# Fitting a nanobody to a fungal protein

How can a binder grip a surface that mixes positive charge with oily side chains? The site considered here, on the Glomeromycetes protein 9203_t:CDS:1, offers lysine, arginine and histidine alongside phenylalanine, isoleucine and leucine, spread mainly over strands and helices.

Target sequence, possibly a single domain: MSSDPQQTQSAQATTQGTEEKKSDSGEHINLKVVGSDHNEVFFKIKRSTQLKKLMEAYCERQGKNITQLRFLYDGERIQPNQTPHELDMEDGDAIDVMVEQVGGDNNFTMINNTL

Starting nanobody: QVQLVETGGGLVQAGGSLRLSCATSGFTFSDYDMGWYRQAPGKERELVASIYSGGNTNYADSVKGRFTISRDNAKNTISLEMNSLKPDDTAVYYCNIEGYIDGAGDNWGQGTQVTVSS

Predicted complex (target, then binder):
Amino acid sequence: MSSDPQQTQSAQATTQGTEEKKSDSGEHINLKVVGSDHNEVFFKIKRSTQLKKLMEAYCERQGKNITQLRFLYDGERIQPNQTPHELDMEDGDAIDVMVEQVGGDNNFTMINNTL
Amino acid sequence: QVQLVETGGGLVQAGGSLRLSCATSGFTFSDYDMGWYRQAPGKERELVASIYSGGNTNYADSVKGRFTISRDNAKNTISLEMNSLKPDDTAVYYCNIEGYIDGAGDNWGQGTQVTVSS
Repeated sequence: MSSDPQQTQSAQATTQGTEEKKSDSGEHINLKVVGSDHNEVFFKIKRSTQLKKLMEAYCERQGKNITQLRFLYDGERIQPNQTPHELDMEDGDAIDVMVEQVGGDNNFTMINNTL
Repeated sequence: QVQLVETGGGLVQAGGSLRLSCATSGFTFSDYDMGWYRQAPGKERELVASIYSGGNTNYADSVKGRFTISRDNAKNTISLEMNSLKPDDTAVYYCNIEGYIDGAGDNWGQGTQVTVSS
């Protein structure tokens, strides 16, 4: 994902993410979700979308219970109603997943890119 | 902005072959799993074939052995080679990305019509 060839010459002072090219590559970013088992799952998400949707998608794809997990960005717990924009996330950033307790552990499953 | 453009459909006789192509742009293609889907009149859209970012593939039972999905990360494209076509394969075929949480995976291209006559 690039966000480039444009834009940008307009060095404008009133931009707040309304540009369509910016909206596609700048609104959507790739986030890497890293489980405690070191599995990596990639998601593309709009910067304005609540991270609850990403957490739910991760849990569904991995067969895990969302209530038993914590999602961390830069060591700080992510709240479900927060967005990538609010946390100033950038393309390629990582989210770490930790278990609240031992429950929710799964055997390795080779269904998605986590095999 | 994410774009998905399907081409290569047409009218063919049963037993014939077609090759579909999907040109993509607006996202980091090599990081995402991709799929081909189809929707016949009066039916829900269904996944036909997947190709994962690591290169592994998966197919619906109804097309195993007849269809082959492939990707070209240098050109940001995926293709679907369809052989031994049957009338039941008649549908509009779509490509899409997997792993999108919002917006992009919800927007579909125009698709490409495949019609297999008996």

Numbering is sequential along each chain, with no antibody scheme. All structures and outcomes are computed, and none is confirmed by experiment. Each candidate mutates the best design so far, the incumbent, and is compared with it. Mutated residues always belong to the binder, whose recognition loops are CDR1, CDR2 and CDR3.

## Candidate 1

The starting design has no reliable pose, so its contacts are unknown. Does binding rise with arginine in place of Asp33 (CDR1) and asparagine in place of Tyr100 (CDR3)?

Prediction: No, it falls. The pose stays uncertain, and the effects of reversing a charge and removing a ring cannot be separated.

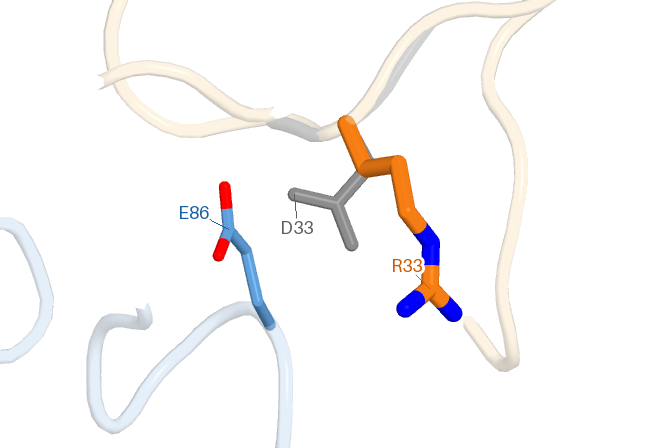
Arginine in place of Asp33, with target Glu86; close-ups show old side chains gray, new ones orange and target residues blue. These views use one predicted model apiece and draw its polar contacts as dashes; only those that persist from model to model count as bonds in the text.

## Candidate 2

Suppose the budget covers only improvements. Does valine in place of Gly99, with tyrosine in place of Ile101, qualify? Neither CDR3 position has known contacts.

Prediction: It doesn't; binding goes down. Both mutations add bulk, but no trustworthy pose shows whether that matters.

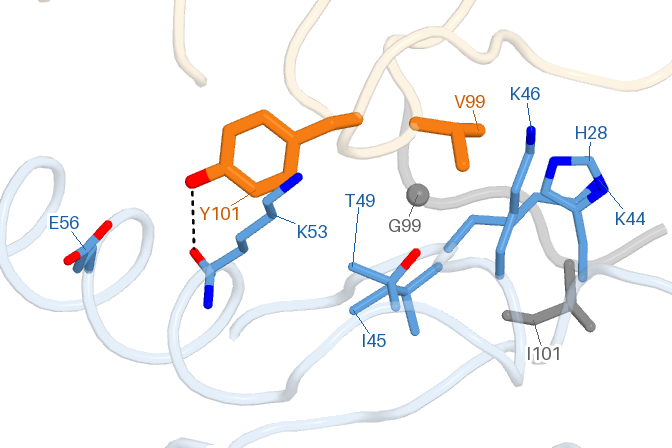
Valine in place of Gly99 and tyrosine in place of Ile101, with target residues including Lys44 and Ile45.

## Candidate 3

The partners of CDR1's aromatic residues are also unknown. Would methionine in place of Phe27 and glutamine in place of Tyr32 outcompete the incumbent?

Prediction: No, plausibly this candidate would lose. Its placement is unresolved, leaving no contacts to explain why.

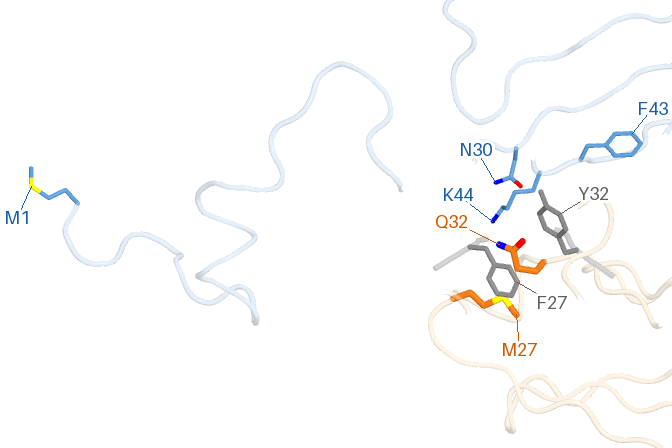
Methionine in place of Phe27 and glutamine in place of Tyr32, with target Asn30, Phe43 and Lys44.

## Candidate 4

How should phenylalanine in place of Ile101, still without known contacts, rank against the incumbent?

Prediction: Below it. No dependable pose emerges, but this lone mutation suggests that a branched aliphatic chain suits the position better than a flat ring.

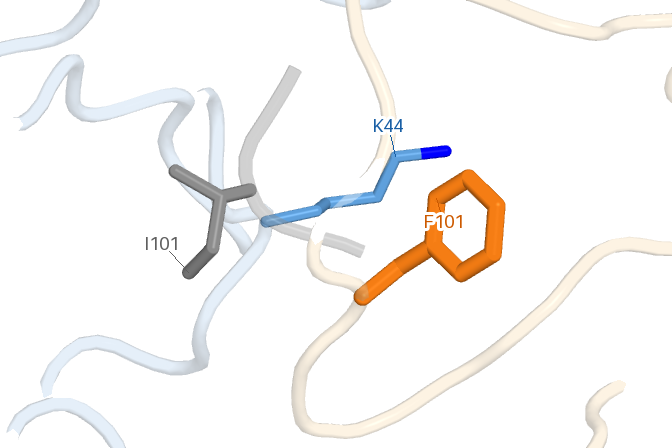
Phenylalanine in place of Ile101, with target Lys44.

## Candidate 5

In the same unplaced loop, is binding worse or better with methionine in place of Gly99 and phenylalanine in place of Ile101?

Prediction: Worse, and the pose remains doubtful. Phenylalanine already loses alone, so methionine's own effect is unclear.

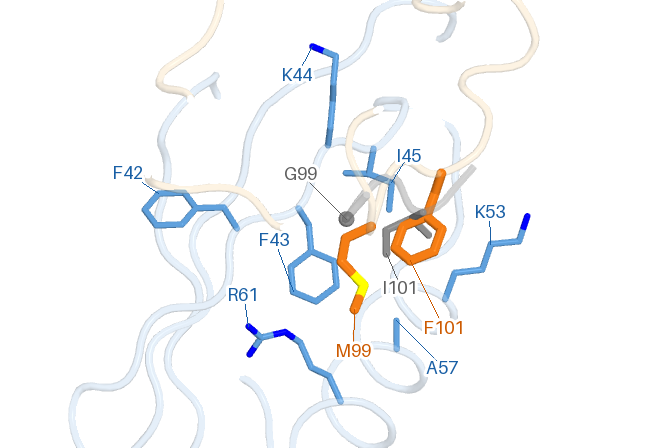
Methionine in place of Gly99 and phenylalanine in place of Ile101, with target residues including Phe43 and Lys44.

## Candidate 6

Is asparagine in place of Tyr32 (CDR1), with arginine in place of Ser53 (CDR2), harmful or helpful? Neither original residue has an assignable partner.

Prediction: Very helpful, and both mutations carry forward into a new incumbent. A credible pose appears. Asn32 hydrogen-bonds to target Lys44, while Arg53 lies against target Phe42, despite sitting near Lys44's like charge. An amide can accept a lysine's hydrogen bond, and arginine packs well against rings, so either could contribute.

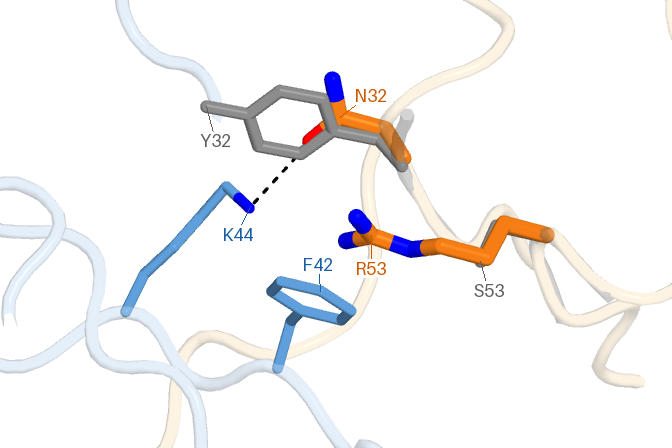
Asparagine in place of Tyr32 and arginine in place of Ser53, with target Phe42 and Lys44.

## Candidate 7

Asp106 in CDR3 makes no lasting target contact. Does binding rise with isoleucine in its place?

Prediction: No, it falls. Isoleucine finds no partner either, and the binder shifts: its Glu98 gains a salt bridge to target Arg61, while its Tyr52 leaves that arginine. The effect is probably indirect, through loop shape or charge.

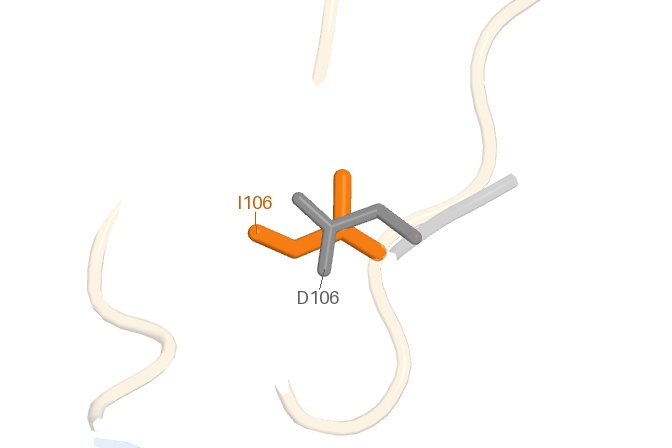
Isoleucine in place of Asp106, with no target residue close enough to draw.

## Candidate 8

In CDR3, Asn96 has no consistent target contact, while Gly99 hydrogen-bonds backbone to backbone with target Lys44. Does glycine in place of Asn96, with glutamine in place of Gly99, earn a share of the budget?

Prediction: It doesn't; binding drops sharply and the pose becomes unreliable. A side chain at 99 might disturb the backbone pairing, but a flexible glycine at 96 could also be responsible.

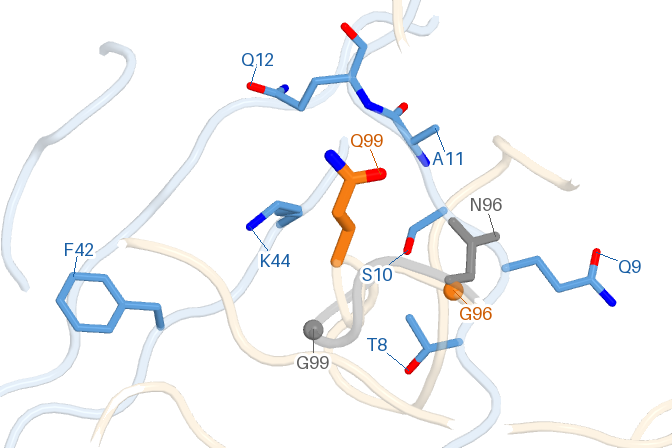
Glycine in place of Asn96 and glutamine in place of Gly99, with target residues including Phe42 and Lys44.

## Candidate 9

Asp102 in CDR3 hydrogen-bonds to target His28, Thr49 and the Lys46 backbone, and rests against the latter two residues. Would glutamine in its place outcompete the incumbent?

Prediction: No, plausibly it would lose heavily. No convincing pose survives. Longer and neutral, glutamine probably cannot reproduce the compact carboxylate's network.

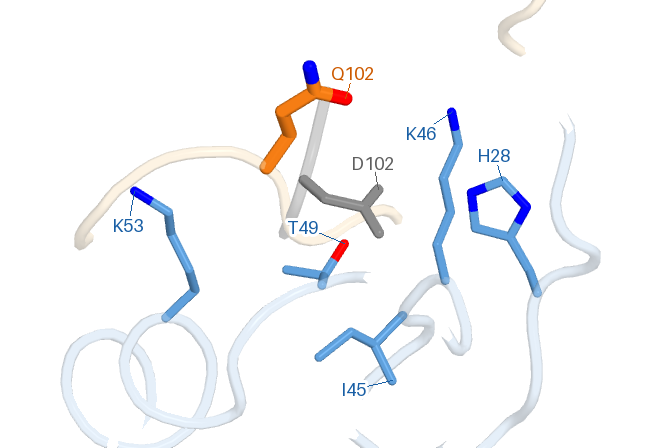
Glutamine in place of Asp102, with target residues including His28, Lys46 and Thr49.

## Candidate 10

Ala104 in CDR3 just grazes target His28 and Lys46. Where does isoleucine in its place rank?

Prediction: Far below the incumbent, with no secure placement. The branched chain may crowd the region where the binder's Asp102 anchors.

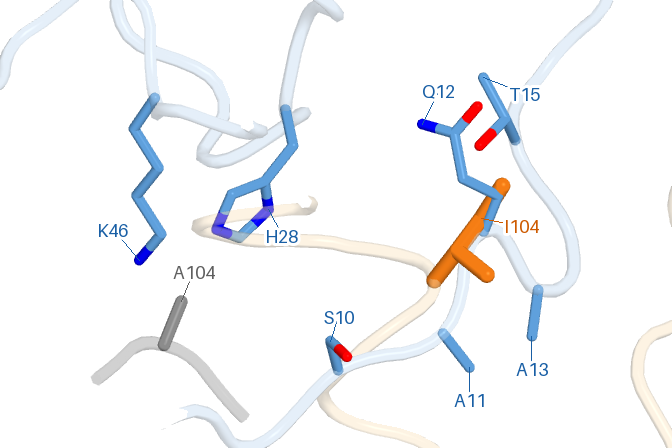
Isoleucine in place of Ala104, with target residues including His28 and Lys46.

## Candidate 11

Is binding worse or better with threonine in place of Asp102, the partner of target His28, Lys46 and Thr49?

Prediction: Much worse, and the pose dissolves. Short threonine fails as long glutamine does, suggesting that polarity alone cannot replace aspartate's charge and geometry.

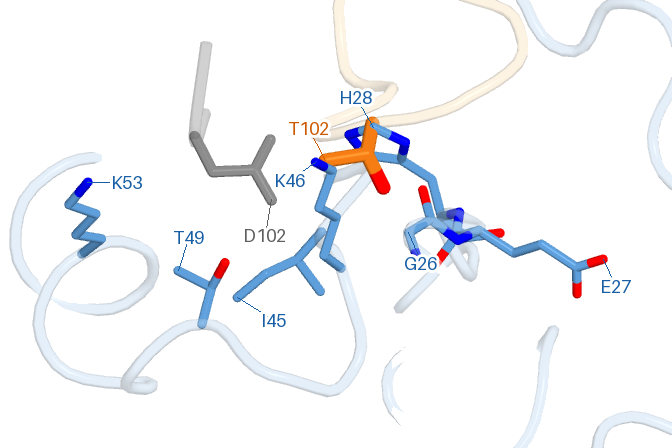
Threonine in place of Asp102, with target residues including His28, Lys46 and Thr49.

## Candidate 12

Tyr100 in CDR3 packs against target His28 and Lys44. Is threonine in its place harmful or helpful?

Prediction: Very harmful. Threonine only skims those residues, and the binder moves. Its Asp102 loses hydrogen bonds to target His28 and the Lys46 backbone. New contacts, from binder Leu47 to target Arg61 and binder Tyr52 to target Val41 and Gln62, do not compensate. The ring likely steadies the loop as well as covering surface.

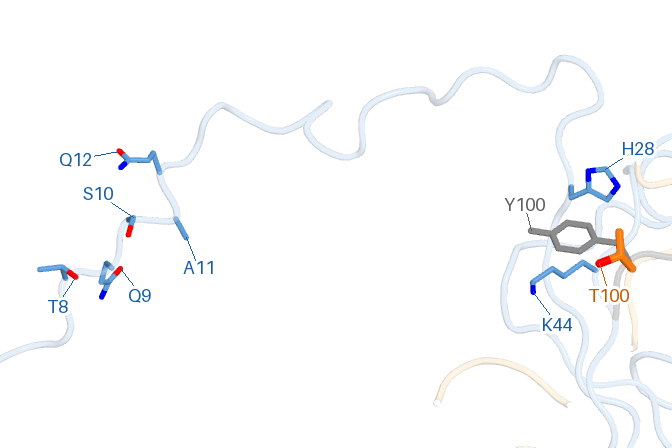
Threonine in place of Tyr100, with target residues including His28 and Lys44.

## Candidate 13

Asn32 hydrogen-bonds to target Lys44; Arg53 sits near it, against target Phe42. Does binding rise with aspartate in place of Asn32 and leucine in place of Arg53?

Prediction: No, it falls steeply, leaving no credible pose. Both mutations look electrostatically kind to Lys44, so simple charge matching seems a poor guide. Their individual effects are unknown.

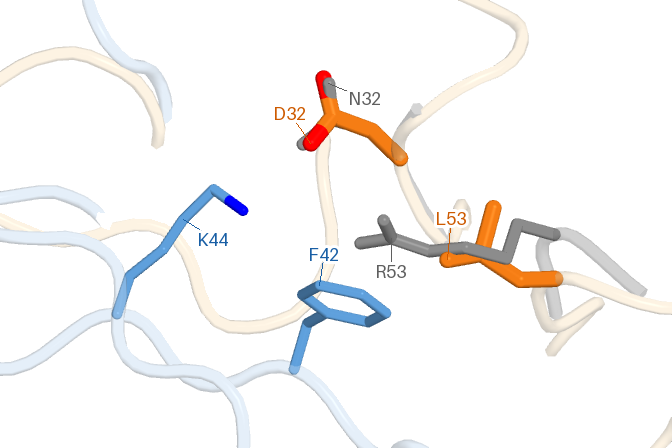
Aspartate in place of Asn32 and leucine in place of Arg53, with target Phe42 and Lys44.

## Candidate 14

Glu98 in CDR3 brushes target Lys44. Does isoleucine in its place merit funding?

Prediction: It doesn't; binding goes down. The pose shifts and isoleucine keeps no regular target contact. Even a loosely engaged acid may help beside this basic surface.

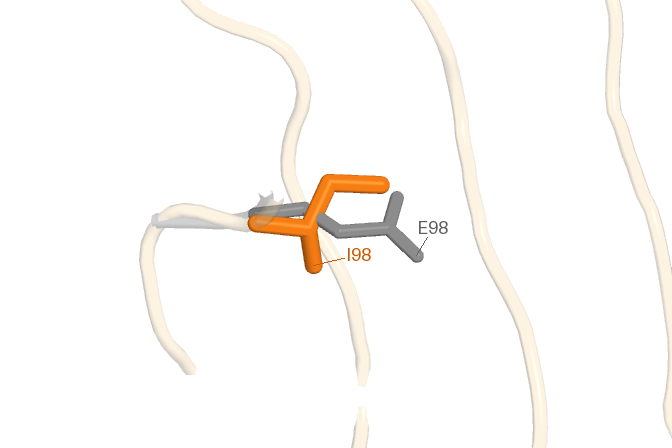
Isoleucine in place of Glu98, with no target residue close enough to draw.

## Candidate 15

Would serine in place of Tyr100, which covers target His28 and Lys44, outcompete the incumbent?

Prediction: No, plausibly it would lose by a wide margin. The pose becomes indeterminate. As with threonine, a hydroxyl without the ring appears insufficient.

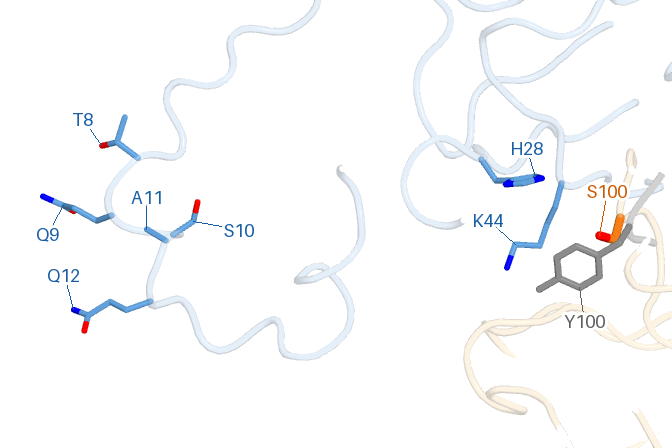
Serine in place of Tyr100, with target residues including His28 and Lys44.

## Candidate 16

Tyr52 in CDR2 leans on Arg61 in a target helix. How does isoleucine in its place rank?

Prediction: Far below the incumbent, without a reliable pose. An aromatic face can attract arginine's flat cation, which an aliphatic chain presumably cannot match.

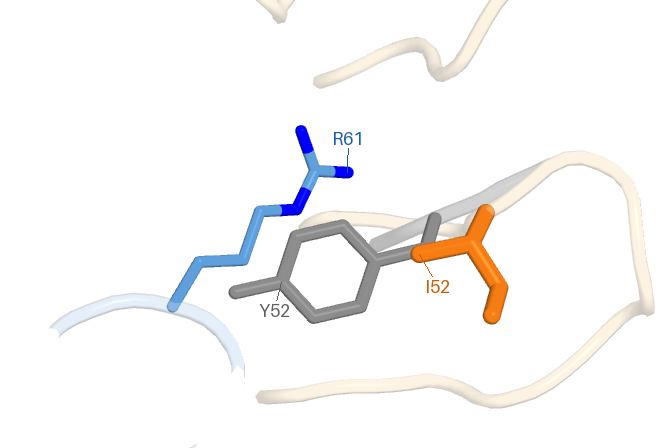
Isoleucine in place of Tyr52, with target Arg61.

## Candidate 17

Tyr100 rests on target His28 and Lys44, and Ala104 lightly meets His28 and Lys46. Is binding worse or better with glycine in place of each?

Prediction: Much worse, with no settled pose. Losing the ring could suffice, judging by the other replacements at 100, though extra flexibility may contribute.

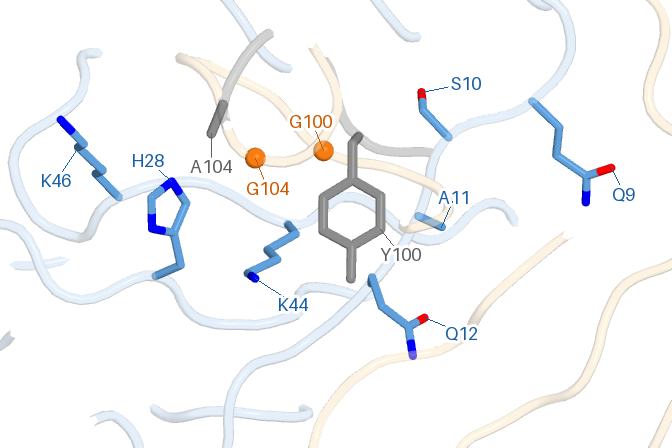
Glycines in place of Tyr100 and Ala104, with target residues including His28, Lys44 and Lys46.

## Candidate 18

Gly105 in CDR3 has no persistent target contact. Is proline in its place harmful or helpful?

Prediction: Helpful, and this candidate becomes the incumbent. Proline grazes target His28, and the pose adjusts so that binder Arg53 no longer sits close to target Lys44. With so little new contact, the gain probably reflects a stiffer loop or relieved repulsion.

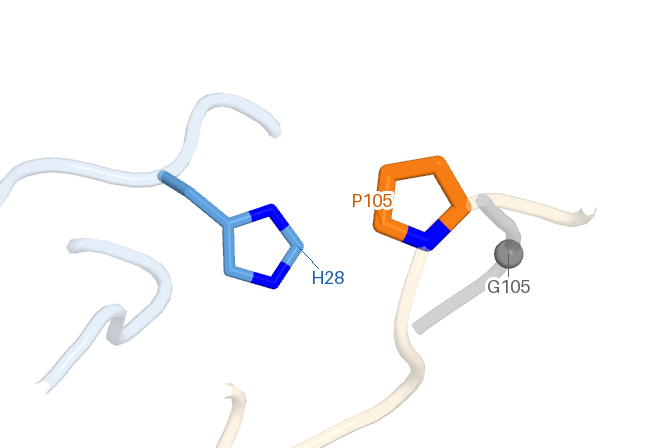
Proline in place of Gly105, with target His28.

## Candidate 19

Arg53 still packs against target Phe42. Does binding rise with the original serine in its place?

Prediction: No, it falls sharply. Serine also contacts Phe42, and new hydrogen bonds join binder Asp31's backbone to target Asn30, Asp33 to the target Phe42 backbone, and Asn56 to target Asn39. These gains do not explain the loss, but arginine's broader contact with the ring may. This reversion shows that Arg53 matters to the prediction in its own right.

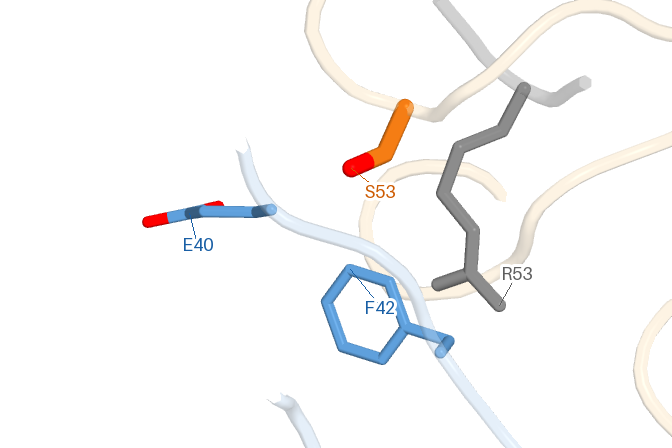
Serine in place of Arg53, with target Glu40 and Phe42.

## What this target wants

Candidate 18 is the best overall, carrying Asn32, Arg53 and Pro105. It is predicted to bind far better than the start, with moderate confidence in the interface.

Final sequence: QVQLVETGGGLVQAGGSLRLSCATSGFTFSDNDMGWYRQAPGKERELVASIYRGGNTNYADSVKGRFTISRDNAKNTISLEMNSLKPDDTAVYYCNIEGYIDGAPDNWGQGTQVTVSS

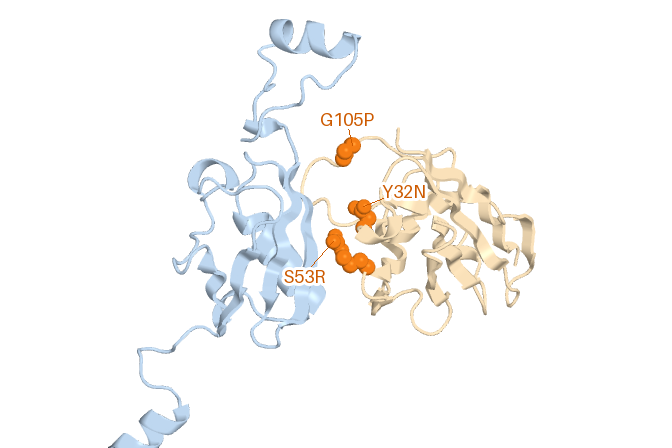
The final complex, with the target pale blue, the binder pale orange and side chains that differ from the start as orange spheres.

The predictions favor a CDR3 laid along the target's strand, with binder Gly99 and Ile101 pairing their backbones with target Lys44 and binder Ile97 packing against it. Ile101 also nestles among target Phe43, Ile45, Lys53 and Leu54; aromatic replacements lose, though they are tried only before a reliable pose exists. Position 100 wants a ring against target His28 and Lys44, and 102 wants aspartate for target His28, Lys46 and Thr49. Small alanine at 104 and rigid proline at 105 suit the rest of the loop.

Elsewhere, the predictions favor arginine at 53 against target Phe42 and tyrosine at 52 against target Arg61. Binder Asp33 forms a salt bridge with Arg61 and Asn32 hydrogen-bonds to target Lys44, although neither is tested alone.

The predictions disfavor removing the rings at 52 and 100, neutralizing Asp102, adding bulk at 104, and trading the acids at 98 and 106 for oily side chains, even though those acids hardly meet the target.